# Substitutions in a minibinder designed against a Streptomyces YbhB/YbcL family protein

The target was a YbhB/YbcL family Raf kinase inhibitor-like protein from Streptomyces.

Target sequence: MTAIELTSGMFADHEEIPRRHTGEGEDVSPSLTWSRVPDGTSELVLLCEDPDAPGGSFLHWLVTGIDPRSSGVAEGERPPGGQEWPNGFGRVGWGGPMPPPGHGTHRYFFRLWAVSESLPLHGKPTVDAVHRAVKGRELASGLLVGTYQR

Starting binder sequence: MPSYPPLDSEEYAELMSDFLFEFLKDLPPERRERILRMYLAYYGRKYGRLIRRAIRRFRRRLRRYRRR

All structures and binding outcomes described here were computed, and none was measured.

Step 1. Phe19→Tyr in the binder's first helix and Arg31→Lys in its second together gave a predicted gain. The starting design could not be placed reliably on the target. In the variant, Tyr19 hydrogen-bonded to target Glu24 and rested against Pro101, while Lys31 only grazed Gly25. The added hydroxyl may have helped anchor the helix, but the effects of the two substitutions could not be separated. Both were carried forward in the running best.

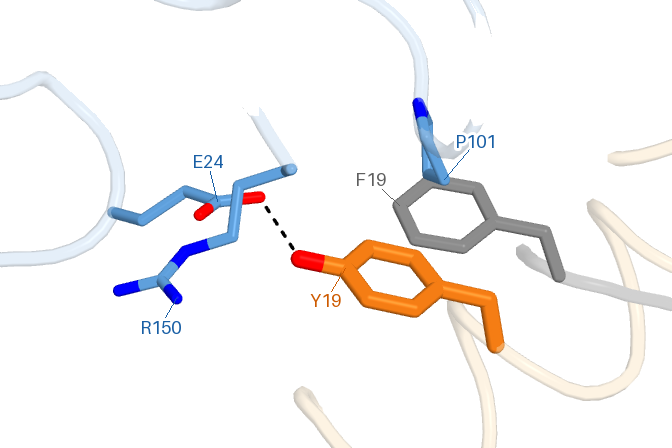
Phe19→Tyr is shown near target Glu24, Pro101 and Arg150, with the old side chain in gray, the new one in orange and target residues in blue. In every panel, a dashed line is a polar contact in that particular model; the text follows the consensus of the predictions, so the two can differ.

Step 2. Phe23→Tyr, in the first helix, produced a predicted loss. Phe23 had lain against target Glu24, whereas the variant had no dependable binding pose. A hydroxyl is costly to bury without a partner, so this site may have preferred a nonpolar side chain. Phe23 was retained.

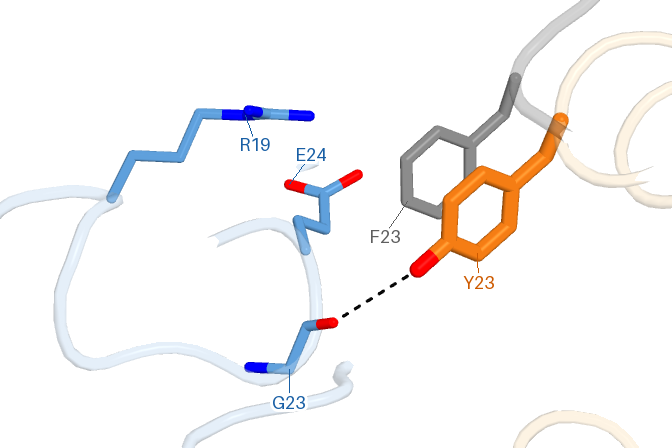
Phe23→Tyr is shown with target Arg19, Gly23 and Glu24.

Step 3. With Ile35→Leu and Met38→His in the second helix, the design was predicted to bind worse. Ile35 had only brushed target Gly23 and Met98, while Met38 had nestled against Gly23, Phe89 and Met98. The variant's pose was uncertain. A rigid, polar histidine might fit that largely nonpolar patch less well than a flexible methionine, although Leu35 could also have contributed. Neither substitution was kept.

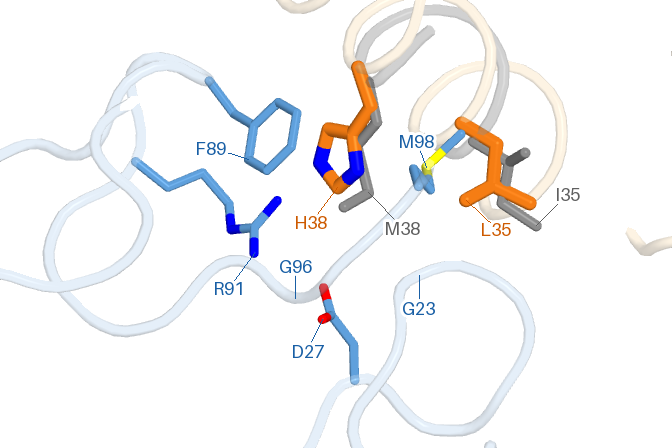
Ile35→Leu and Met38→His are shown with target Gly23, Asp27, Phe89, Arg91, Gly96 and Met98.

Step 4. Ala13→Val, in the first helix, left predicted binding essentially unchanged. Neither residue made a consistent contact with the target, which probably explained the indifference. The running best kept Ala13.

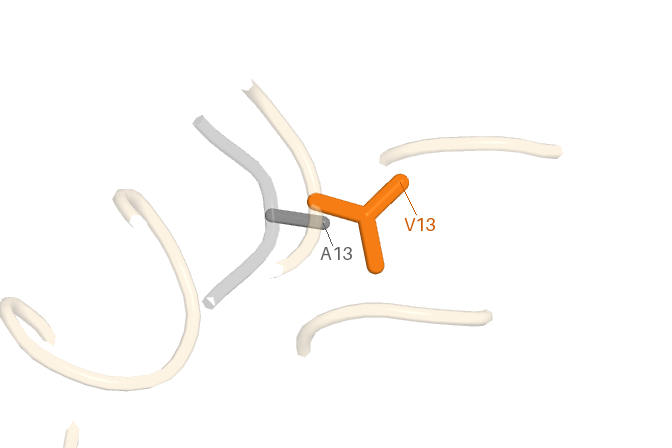
Ala13→Val is shown, with no target residue near enough to be drawn.

Step 5. Tyr19→Lys made no appreciable difference to predicted binding. Lys19 still lay against target Pro101 but lacked the hydrogen bond to Glu24. Binder Tyr39 also lost its bond to Glu24, and Leu7 left target His103, while binder Phe23 picked up contacts with Met98, Pro101 and Arg150. The new packing may have offset the losses. Tyr19 stayed.

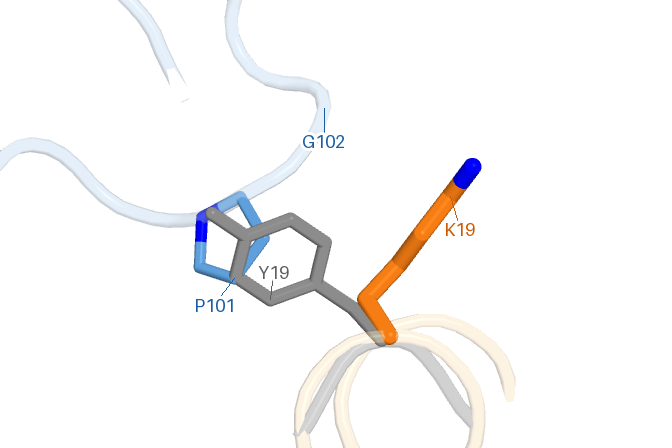
Tyr19→Lys is shown with target Pro101 and Gly102, the old binder being overlaid on the new pose.

Step 6. A large predicted loss followed Tyr39→Lys and Ala41→Ser in the second helix. Tyr39 had hydrogen-bonded to target Glu24 and leaned on Met98, and Ala41 had sat against Phe89. No reliable pose remained. Both substitutions put more polar groups where the binder had met hydrophobic side chains, a plausible cost that could not be assigned to either alone. Both were discarded.

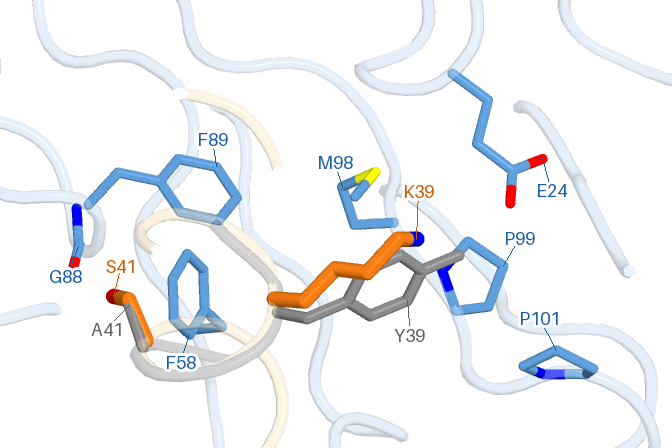
Tyr39→Lys and Ala41→Ser are overlaid on the earlier design's pose, near target residues including Glu24, Phe89 and Met98.

Step 7. The combination of Arg34→Lys and Tyr43→Arg, both in the second helix, was predicted to bind worse. Arg34 had formed a salt bridge with target Asp27, despite the like charge of target Arg91 nearby, and Tyr43 had packed against Pro100. The variant could not be positioned with confidence. Lysine may have lacked arginine's reach and hydrogen-bonding geometry, or a charge may have been unwelcome beside the proline. The running best was unchanged.

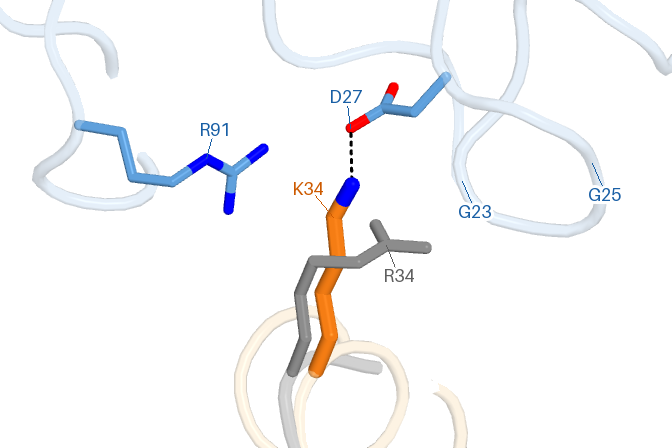
Arg34→Lys is shown with target Gly23, Gly25, Asp27 and Arg91.

Step 8. Met38→Arg on its own brought a predicted loss. Methionine's contacts with target Gly23, Phe89 and Met98 gave way to an ill-defined pose. Arginine is similarly long and flexible, so its bulky, charged tip was the likely difficulty in this mostly nonpolar site. Met38 was retained.

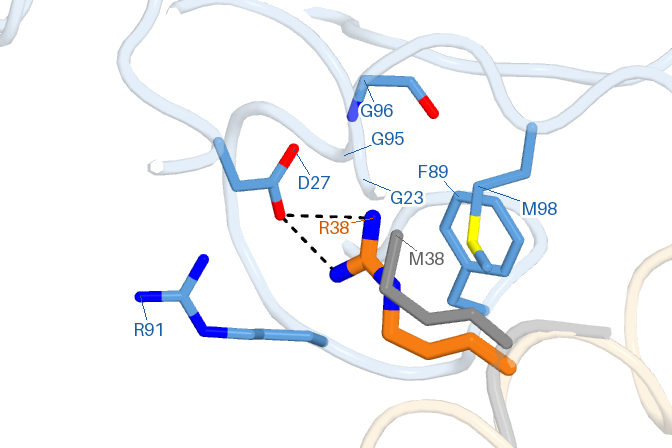
Met38→Arg is shown among target Gly23, Asp27, Phe89, Arg91, Gly95, Gly96 and Met98.

Step 9. Met16→Val and Phe23→Asp, in the first helix, also registered a predicted loss. Met16 had touched target Pro101 and Phe23 had touched Glu24, but the variant had no trustworthy pose. Valine may have been too short to reach the proline, and aspartate would have brought a negative charge close to Glu24. Either could have been responsible, and neither was adopted.

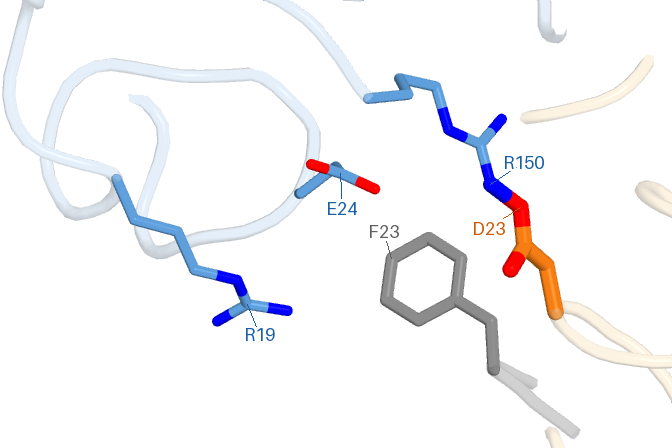
Phe23→Asp is shown with target Arg19, Glu24 and Arg150.

Step 10. Tyr19→Arg was predicted to bind about as well as the running best. Arg19 of the binder kept the packing against target Pro101 and exchanged the Glu24 hydrogen bond for bonds to the backbone of Pro101 and Gly102. Among the surrounding shifts, binder Phe23 gained contacts with Met98 and Arg150, while Tyr39 lost its bond to Glu24 and met Pro101. As with lysine, a long side chain seemed to support an alternative arrangement of similar merit. Tyr19 again stayed.

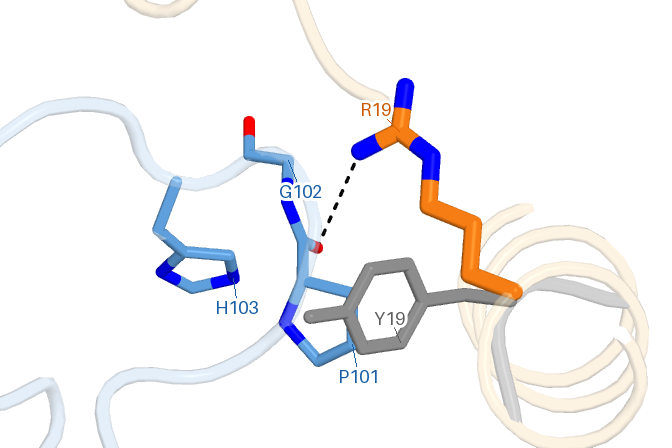
Tyr19→Arg is shown with target Pro101, Gly102 and His103, the old binder being overlaid on the new pose.

Step 11. Phe23→Leu yielded a large predicted gain. Leucine packed against target Glu24 as phenylalanine had, and the main differences lay around it. Binder Tyr19 and Ile35 now also packed against Glu24, and Lys31 formed a salt bridge with target Glu26, although Tyr42 lost contact with Pro99. A smaller but still nonpolar side chain may have let both helices settle closer around this acidic loop. The variant became the running best.

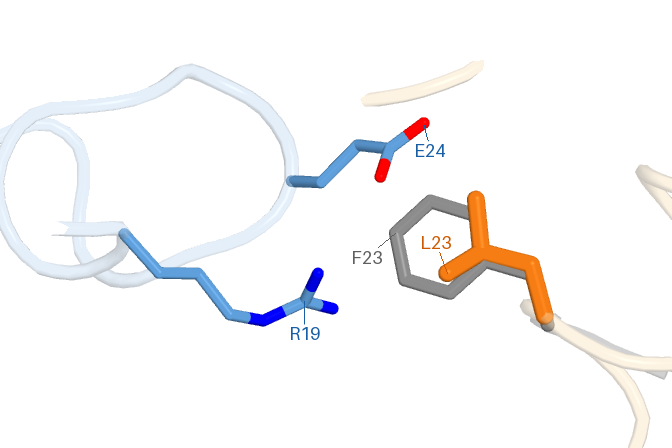
Phe23→Leu is shown with target Arg19 and Glu24.

Step 12. Met38→Arg, repeated with Leu23 present, caused a large predicted loss. Met38 had by then been surrounded by target Gly23, Asp27, Phe89, Gly95 and Met98, and arginine again left the pose unresolved. The possibility of pairing with Asp27 apparently did not make up for placing a larger, charged group in this snug site. The substitution was rejected.

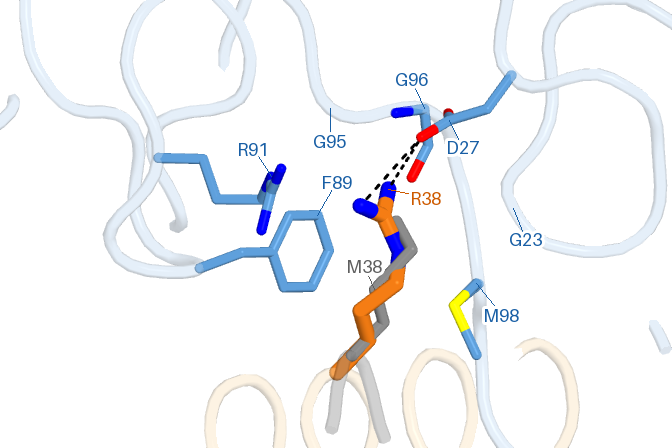
Met38→Arg in the Leu23 design is shown among target Gly23, Asp27, Phe89, Arg91, Gly95, Gly96 and Met98.

Step 13. After Tyr19→Asn, the design was predicted to bind far worse. Tyr19 had hydrogen-bonded to target Glu24 and packed against Glu24, Pro101 and Arg150, whereas Asn19 reached only Pro101. Despite some new contacts elsewhere, binder Lys31 lost its salt bridge with Glu26, and Arg34 lost its bonds to the backbone of Gly23 and Gly25. Asparagine was probably too short to span the two target loops, although the tolerated lysine and arginine had been tried before Leu23 was introduced. Tyr19 was retained.

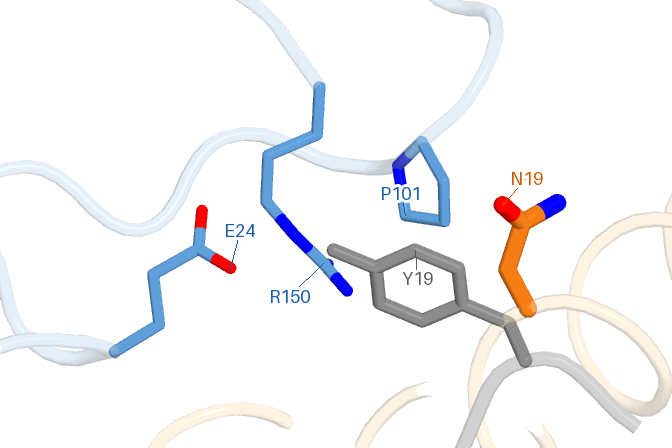
Tyr19→Asn is shown with target Glu24, Pro101 and Arg150.

Step 14. Tyr12→Ile in the first helix and Tyr42→Thr in the second led to a large predicted loss. Tyr12 had hydrogen-bonded to the backbone of target Pro101. Tyr42 had occupied a pocket lined by Ala53, Pro54, Phe58, His60, Phe89, Met98 and Pro100, bonding to Asp50, His60 and Tyr108. The variant had no convincing pose. Threonine could hardly fill that pocket and isoleucine lacks a hydroxyl, but their separate costs were unknown. Both tyrosines were kept.

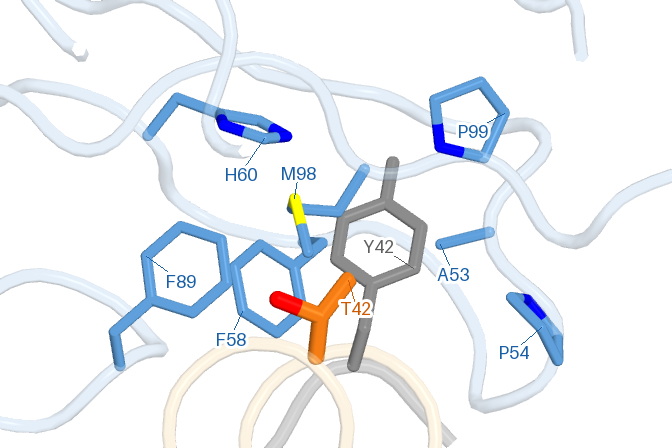
Tyr42→Thr is overlaid on the earlier design's pose, among target Ala53, Pro54, Phe58, His60, Phe89, Met98 and Pro99.

Step 15. For Tyr39→Trp, the outcome was a large predicted loss. Tryptophan preserved the contact with target Met98 and added one with Pro101, but made no hydrogen bond to Glu24. Binder Ile35 also lost contact with Glu24, and Tyr42 lost its bond to His60. The Tyr39 bond had disappeared at little net cost in steps 5 and 10, so the bulkier ring may also have disturbed the seating of the helix. Tyr39 remained.

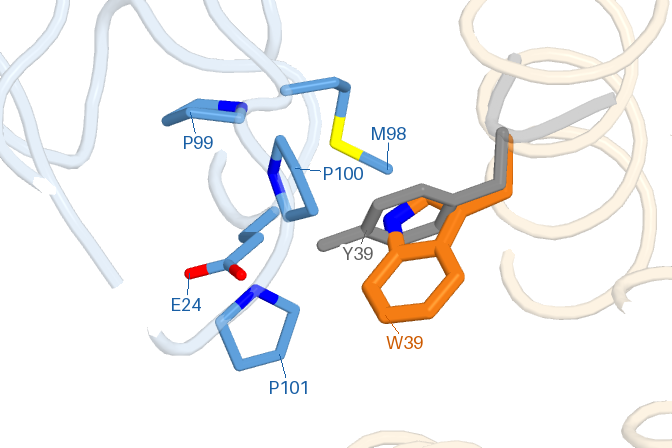
Tyr39→Trp is shown with target Glu24, Met98, Pro99, Pro100 and Pro101.

Step 16. The Tyr43→Leu variant was predicted to bind better. Both residues packed against target Pro100, so that contact did not itself explain the gain. Neighbouring binder Tyr42 exchanged its bonds to target His60 and Tyr108 for one to His106, and packed against His106 and Pro99 instead of His60. The smaller leucine may have allowed Tyr42 to sit more favorably in its pocket. This variant became the running best.

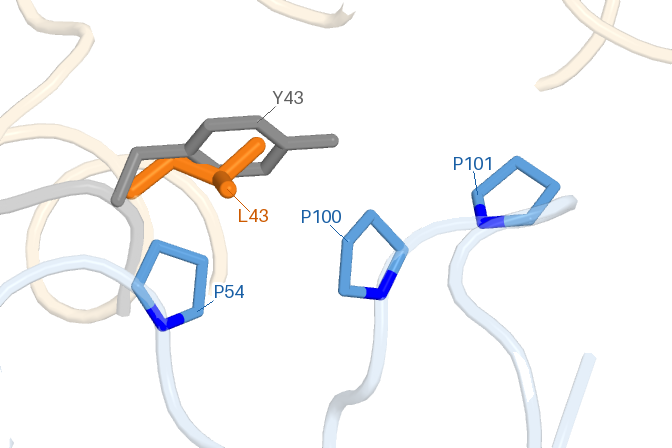
Tyr43→Leu is shown with target Pro54, Pro100 and Pro101.

The best design overall carried Phe19→Tyr, Phe23→Leu, Arg31→Lys and Tyr43→Leu. It was predicted to bind far better than the starting design, through a confidently modelled interface.

Final binder sequence: MPSYPPLDSEEYAELMSDYLFELLKDLPPEKRERILRMYLAYLGRKYGRLIRRAIRRFRRRLRRYRRR

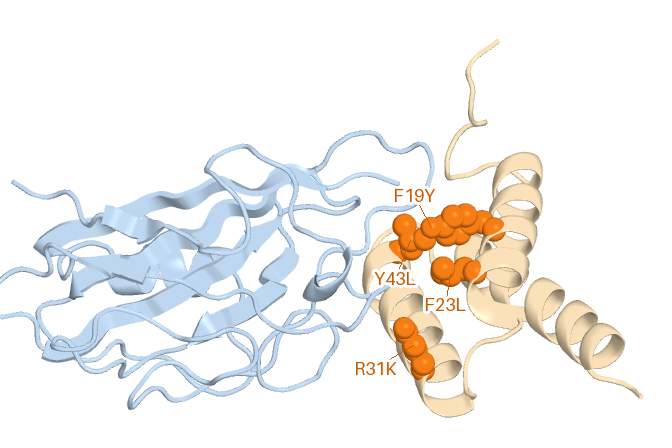
The whole final complex is shown with the target in pale blue, the binder in pale orange and the side chains that differ from the start as orange spheres.

The predictions favored a binder whose second helix carried much of the interface. Tyr42 filled the pocket around target Phe58, Phe89 and Met98 and bonded to Asp50 and His106, although it was never replaced alone. Beside it, the models favored a flexible, uncharged methionine at position 38 and tyrosine at 39. The target's acidic loop was met by a long side chain at binder position 19, with tyrosine spanning Glu24 and Pro101, and by Lys31 and Arg34, paired with Glu26 and Asp27. Leucine was preferred to the aromatic residues tried at 23 and 43, against target Glu24 and Pro100. The predictions argued against arginine at 38, tryptophan at 39, a short side chain at 19 and, less firmly, polar groups at 23.